# Designing a minibinder against bacterial acylphosphatase

This site on bacterial acylphosphatase poses a mixed chemical problem: charged side chains, exposed loop backbone and nonpolar groups lie close together. A binder must cover the greasy surfaces while compensating polar groups for the water they lose.

Target sequence: MSVNEAHIRVHLWIRGRVQGVFFRQSTWQRAQAIGGLRGWVRNLPDGRVEVLAQGTAPAVEALVTFCRQGPPQARVDQLERQDESPRADLAPFDMIA

Starting minibinder, 85 residues: PLTREELLQISDVRDGLIAGLRALGVEDEDEINRRVNRFLARASRRFVREVYREFAAAVNGKSGTPTEAELRRVAEIARAALAAV

In silico complex, binder last:
Amino acid sequence: MSVNEAHIRVHLWIRGRVQGVFFRQSTWQRAQAIGGLRGWVRNLPDGRVEVLAQGTAPAVEALVTFCRQGPPQARVDQLERQDESPRADLAPFDMIA
Amino acid sequence: PLTREELLQISDVRDGLIAGLRALGVEDEDEINRRVNRFLARASRRFVREVYREFAAAVNGKSGTPTEAELRRVAEIARAALAAV
């Protein structure tokens, strides 16, 4: 099914103490709990976490809200957000390289 | 050239070593980064894969929050791996 106008797509770059704190795993778990999300989360070599998320606006915004906080041992110093046009090119939300 | 799978394994090993050092009580982020980067610069591809498998066996990667027992295992794996290089 093609993505329709009710869906949004956000691209996040998260900086801080965000690797080695189970950020990817916690984001994945939160995404599963929210439901209806496609995309991925990954660790970047420069120490950041990158998230691409697509779904309804309430689902995506709930995930963004989680990512601003991060899991308990994380310290999120900056979250950069870029809104993108939704596309039918994403699998169900998962962790990737 | 590294495959996508190998890149994922390196990423997971980096994350596990960082988590392990924190579980061992290392709080200095510069020291953590220095030790992890030294490991990744010195370890063979085969050894990195071995360490990856140990971390994968120690923690359910989809659970979100590791148990205390899993964190102790991660710390043990990190200590042994870092000492080997």

All structures and binding changes here are computed by a model, not measured. Each step mutates binder residues in the working design, the best one so far.

## The binder's loop and first helix

Step 1. Lys62 lies against target Trp28 and Met95 and forms a salt bridge with target Asp94. What follows from tryptophan in place of Lys62?

Prediction: The modelled interface deteriorates sharply, and no reliable pose emerges. Lost charge pairing or added bulk may be responsible.

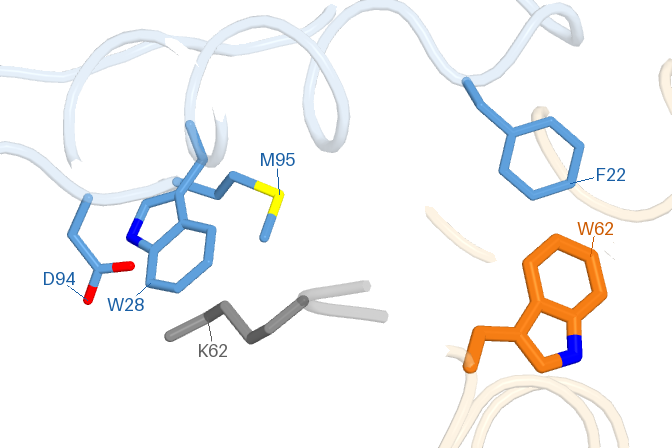
Tryptophan (orange) in place of Lys62 (gray) is overlaid on the earlier pose, with target Trp28, Asp94 and Met95 (blue). Throughout, dashed lines are the polar contacts of just the one model drawn; the text follows the consensus of the predictions, so the two can differ.

Step 2. Ser11 grazes target Asn43, and Ala19 rests on target Gly20 and Phe22. How do asparagine in place of Ser11 and glycine in place of Ala19 fare?

Prediction: Binding is much less likely, by the model, which cannot place the binder confidently. Glycine may loosen the helix, though neither mutation is isolated.

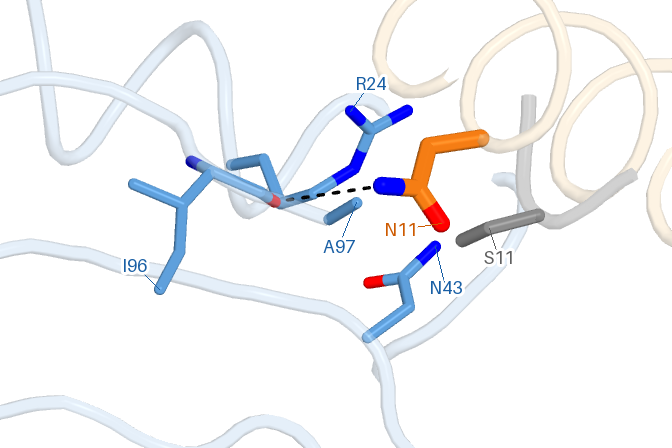
Asparagine in place of Ser11 appears with target Arg24 and Asn43.

Step 3. Asp15 pairs with target Arg24 and hydrogen-bonds to target Gly20 and Asn43, while Ser63's backbone bonds to target Gln29. What about tyrosine in place of Asp15 and histidine in place of Ser63?

Prediction: The pair is computed to be strongly unfavorable, leaving no dependable pose. Removing a well-connected carboxylate is a plausible cause.

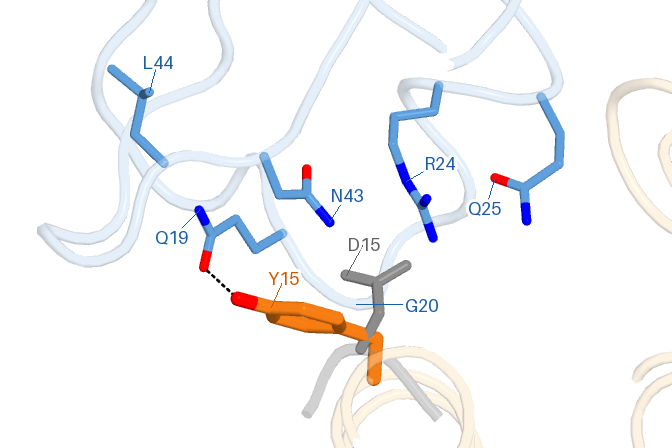
Tyrosine in place of Asp15 appears with target Gly20, Arg24 and Asn43.

Step 4. Leu7 skims target Ala97, Leu8 covers target Ile96 and Ala97, and Leu71, in the fourth helix, brushes target Phe22. What comes of methionine in place of both Leu7 and Leu8, with glutamate in place of Leu71?

Prediction: The modelled interface deteriorates. Both methionines contact the target's tail, but hydrogen bonds to target Gly20 and Ser26 disappear elsewhere, perhaps outweighing that packing.

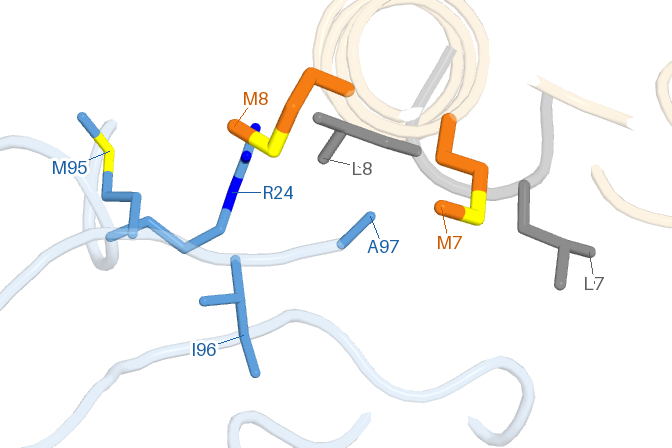
Methionines in place of Leu7 and Leu8 appear with target Met95, Ile96 and Ala97.

Step 5. Gly61, in the loop, scarcely reaches target Gln25. What does tryptophan in place of Gly61 do?

Prediction: The modelled interface improves greatly, and this variant replaces the start as the working design. Trp61 meets target Phe22, the pose shifts, and binder Arg4 engages target Asp94 and Met95. Both aromatic burial and repositioning may contribute.

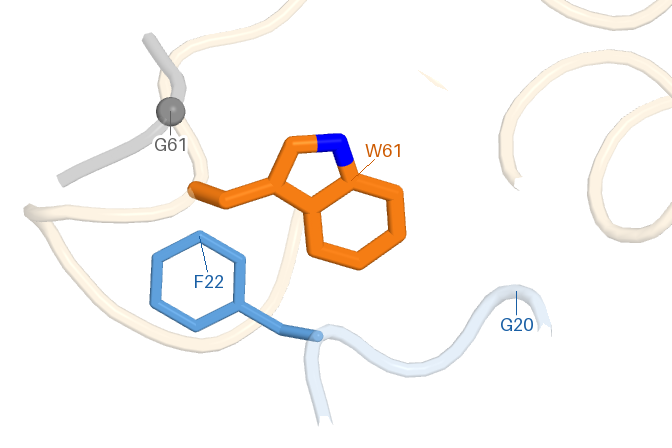
Tryptophan in place of Gly61 appears with target Gly20 and Phe22, the old binder overlaid on the new pose.

Step 6. Arg14 lightly contacts target Gln19 and Asn43 through Pro45, Ile18 covers target Gln19 and Gly20, and Thr65 meets target Gln73. What about valine in place of Arg14, histidine in place of Ile18 and leucine in place of Thr65?

Prediction: Together they are predicted to be severely damaging. Without a trustworthy pose, the cause stays unresolved.

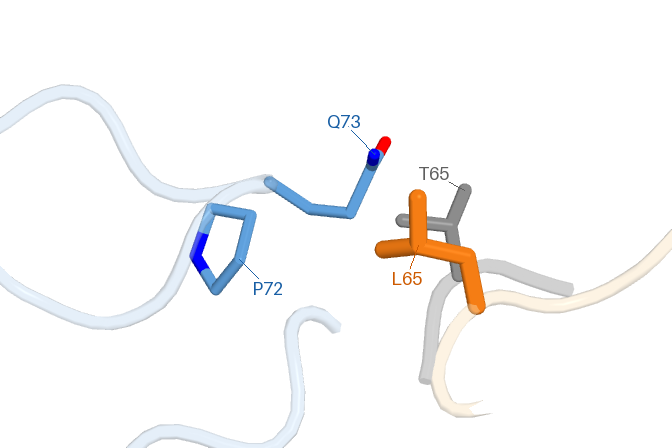
Leucine in place of Thr65 is overlaid on the earlier pose, with target Pro72 and Gln73.

Step 7. Leu7 now rests on target Ala97, Ala19 grazes target Gly20, and Thr65 meets target Gln73. How do isoleucine in place of Leu7, phenylalanine in place of Ala19 and glutamate in place of Thr65 fare?

Prediction: Much weaker binding is predicted. Ile7 keeps its partner, Phe19 finds little contact, and Glu65 moves to target Pro72. Lost hydrogen bonds to the target backbone at Pro45 and Met95 may explain the decline.

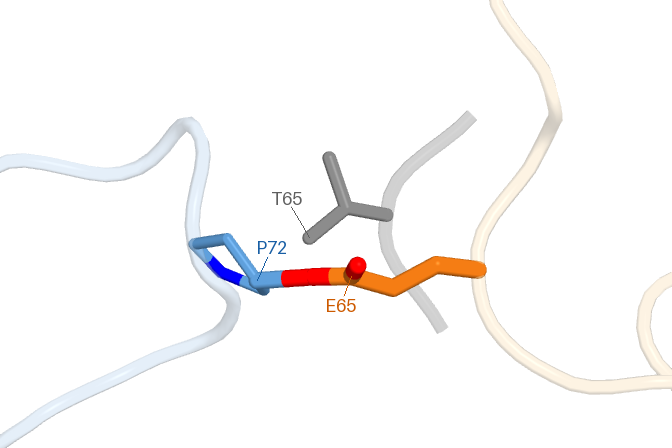
Glutamate in place of Thr65 appears with target Pro72, the old binder overlaid on the new pose.

Step 8. Ser11's backbone bonds to target Arg24, and Asp15 links target Gly20, Arg24 and Asn43. What follows from asparagine in place of Ser11 and glutamate in place of Asp15?

Prediction: The modelled interface deteriorates markedly. Glu15 gains hydrogen bonds to target backbone, but both positions lose their bonds to target Arg24, and the pose shifts. The longer side chains may fit this polar cluster poorly.

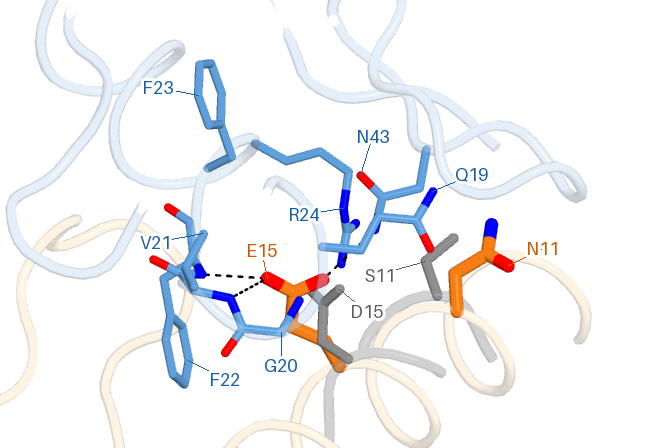
Glutamate in place of Asp15 and asparagine in place of Ser11 appear with target Gly20, Arg24 and Asn43.

Step 9. Leu7 sits against target Ala97. What does valine in place of Leu7 do?

Prediction: This mutation is computed to be highly unfavorable. Val7 keeps the same partner, so the contacts offer no explanation. Valine's lower helix propensity might matter.

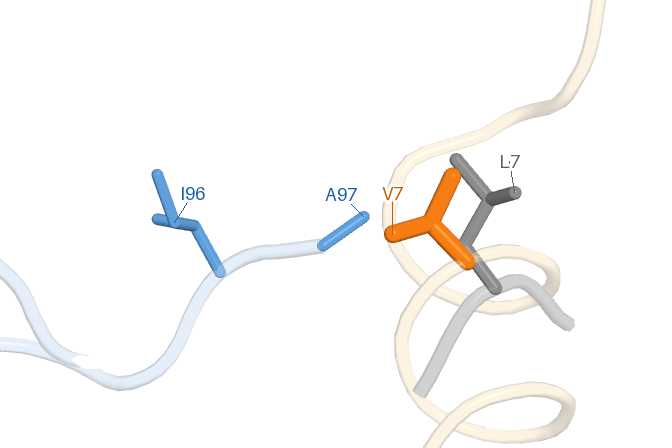
Valine in place of Leu7 appears with target Ile96 and Ala97.

## Around target Phe22 and the target's tail

Step 10. Trp61 leans on target Phe22, while Gly64 has no stable partner. What about glutamate in place of Trp61 and leucine in place of Gly64?

Prediction: The pair is predicted to be advantageous and enters the working design. Glu61 only brushes target Phe22 and Gln25, while Leu64 settles against target Phe22 and Ser26, apparently taking over the nonpolar role.

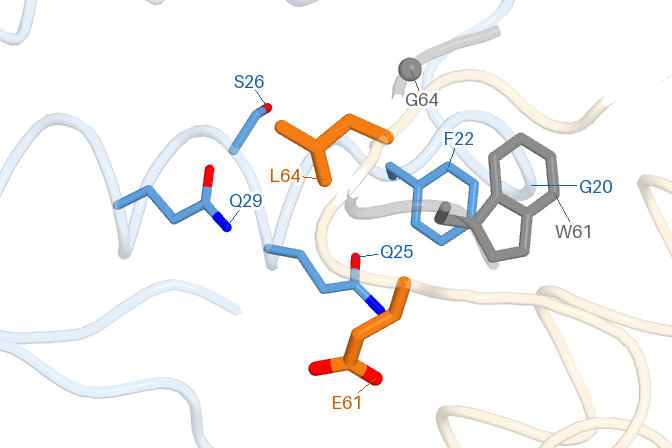
Leucine in place of Gly64 and glutamate in place of Trp61 appear with target Phe22, Gln25 and Ser26.

Step 11. Arg4 bonds to target Asp94 and Met95, while Arg22 lies along target Arg17 and bonds to target Gln19's backbone. How do lysine in place of Arg4 and glutamine in place of Arg22 fare?

Prediction: The variant is far less likely to bind, by the model. Gln22 hydrogen-bonds to target Arg17, but Lys4 holds no lasting contact, suggesting that charge alone cannot replace arginine's hydrogen-bonding geometry.

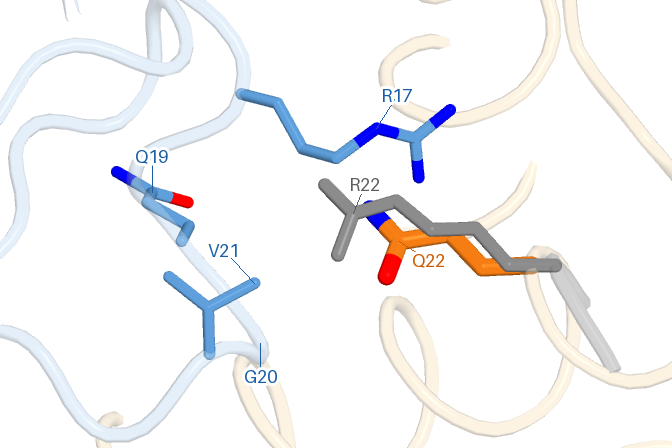
Glutamine in place of Arg22 appears with target Arg17 and Gln19.

Step 12. Leu8 touches target Ile96, while Ala23 and Val26 lack steady partners. What comes of glutamate in place of both Leu8 and Ala23, with isoleucine in place of Val26?

Prediction: Weaker binding is predicted. Glu8 merely skims target Met95 and Ala97, and the other two stay unengaged, so lost nonpolar packing is the likeliest cause.

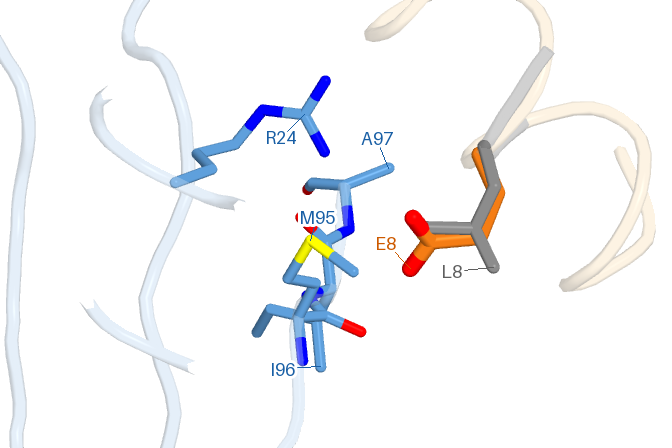
Glutamate in place of Leu8 appears with target Met95, Ile96 and Ala97.

Step 13. Pro66 grazes target Phe22, while Glu50 and Ala69, in the third and fourth helices, make no lasting contact. What about arginine in place of Glu50, tyrosine in place of Pro66 and aspartate in place of Ala69?

Prediction: The combination is computed to be favorable and joins the working design. Tyr66 lies against target Phe22, and its backbone bonds to target Gln73. Only this mutation engages the target, though the others could help indirectly.

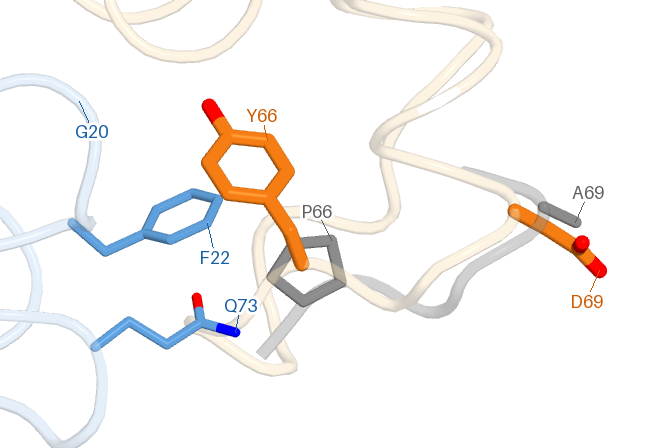
Tyrosine in place of Pro66 and aspartate in place of Ala69 appear with target Phe22 and Gln73.

## Around target Arg24 and Arg17

Step 14. Asp15 links target Gly20, Arg24 and Asn43, Arg22 contacts target Arg17 and Gln19, and Asn37, in the second helix, bonds to target Pro45's backbone. What follows from glutamate in place of Asp15, tyrosine in place of Arg22 and aspartate in place of Asn37?

Prediction: The modelled interface deteriorates badly. Tyr22 stays against target Arg17, but Glu15 again misses the salt bridge, and Asp37, lacking a side-chain hydrogen donor, disengages. Either loss could matter.

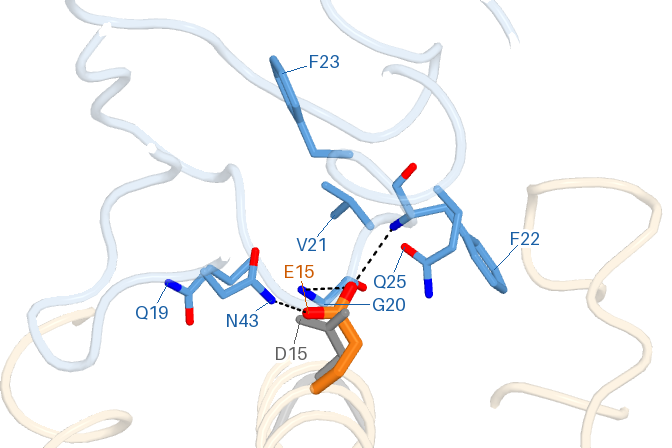
Glutamate in place of Asp15 appears with target Gly20, Phe22 and Asn43.

Step 15. Asp12 pairs with target Arg24, and Glu61 now touches target Phe22 and bonds to target Gln25. How do lysine in place of Asp12 and tyrosine in place of Glu61 fare?

Prediction: They are predicted to be very damaging. Tyr61 keeps the packing without the hydrogen bond, and Lys12 has no steady partner. Reversing a charge near target Arg24 probably contributes.

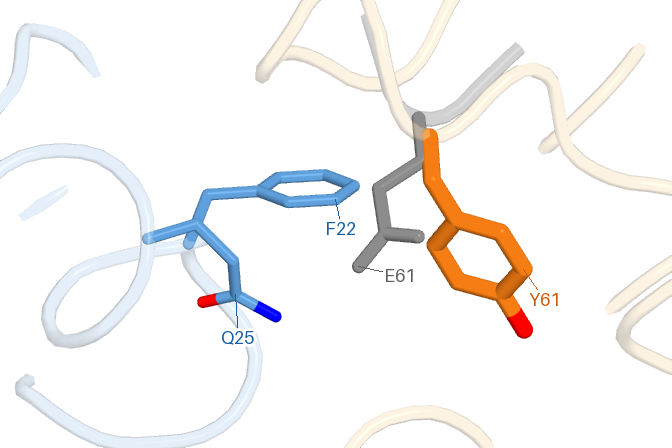
Tyrosine in place of Glu61 appears with target Phe22 and Gln25.

Step 16. Ser11 bonds to target Arg24 and Asn43, Ile18 covers target Gln19 and Gly20, and Tyr66 engages target Phe22 and Gln73. What about valine in place of Ser11, leucine in place of Ile18 and threonine in place of Tyr66?

Prediction: By the model, binding becomes far less likely, and no convincing pose remains. Losing serine's hydroxyl and tyrosine's ring may weaken separate patches at once.

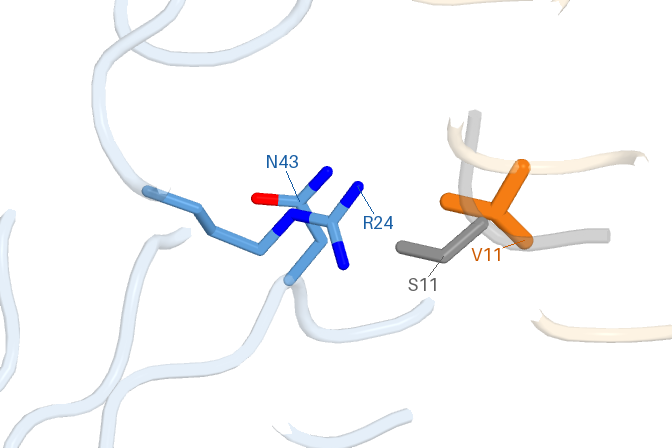
Valine in place of Ser11 appears with target Arg24 and Asn43.

Step 17. Arg22 contacts target Arg17 and Gln19, and Glu61 contacts target Phe22 and Gln25. What comes of tyrosine in place of Arg22 and proline in place of Glu61?

Prediction: The pair is predicted to be tolerated, with little change, and is not adopted. Both positions lose their hydrogen bonds, but Tyr22 rests on target Arg17 and Pro61 on target Phe22, suggesting that packing suffices here.

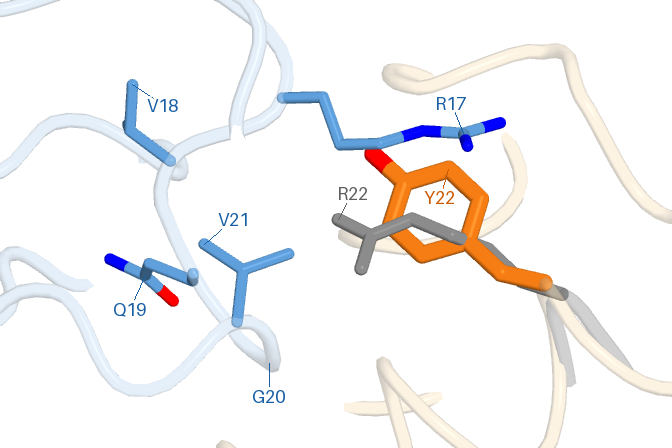
Tyrosine in place of Arg22 appears with target Arg17 and Gln19.

Step 18. Ile18 covers target Gln19 and Gly20, Arg22 contacts target Arg17 and Gln19, and Arg42, in the second helix, is unengaged. What about tyrosine in place of both Ile18 and Arg22, with alanine in place of Arg42?

Prediction: Computed binding is essentially unchanged, and the working design stands. Tyr18 meets target Gln19 and Tyr22 target Arg17. A new salt bridge from binder Glu29 to target Arg75 may offset the lost contacts.

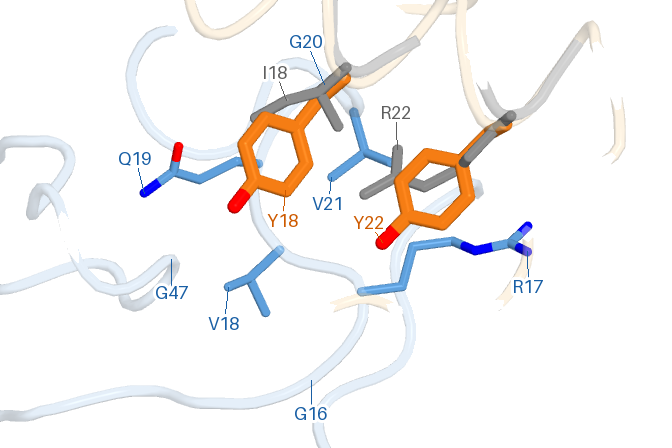
Tyrosines in place of Ile18 and Arg22 appear with target Arg17, Gln19 and Gly20.

## The whole interface

The best design, from step 13, is predicted to bind much more tightly than the start. It carries Arg50, Glu61, Leu64, Tyr66 and Asp69.

Final sequence: PLTREELLQISDVRDGLIAGLRALGVEDEDEINRRVNRFLARASRRFVRRVYREFAAAVNEKSLTYTEDELRRVAEIARAALAAV

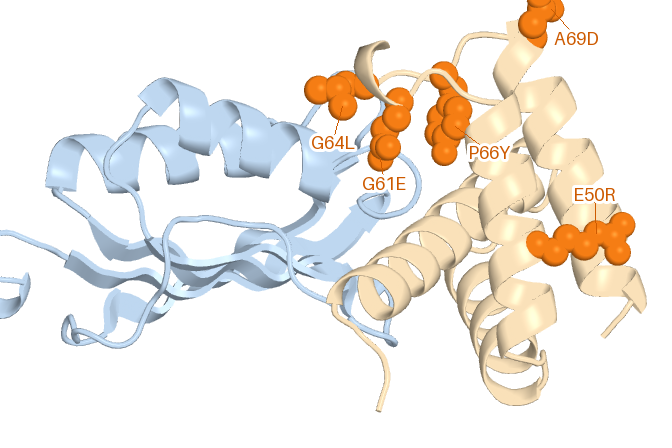
The final complex shows the target in pale blue and the binder in pale orange, with side chains that differ from the start as orange spheres.

The predictions favor a first helix with short polar side chains, Ser11, Asp12 and Asp15, facing target Arg24 and Asn43. On one side, Arg4 engages target Asp94, while Leu7 and Leu8 cover target Ala97 and Ile96. On the other, binder positions 18 and 22 supply packing and accept tyrosine. In the second helix, Asn33 and Asn37 offer hydrogen bonds to target Pro45's backbone.

They also favor nonpolar cover for target Phe22, supplied by Leu64 and Tyr66 in the binder's loop, with some latitude at position 61. They disfavor valine at binder position 7 and, on the less certain evidence of combined mutations, enlarging Ser11 or Asp15, reversing Asp12's charge, shortening Arg4 to lysine, or placing acids at positions 8 and 37.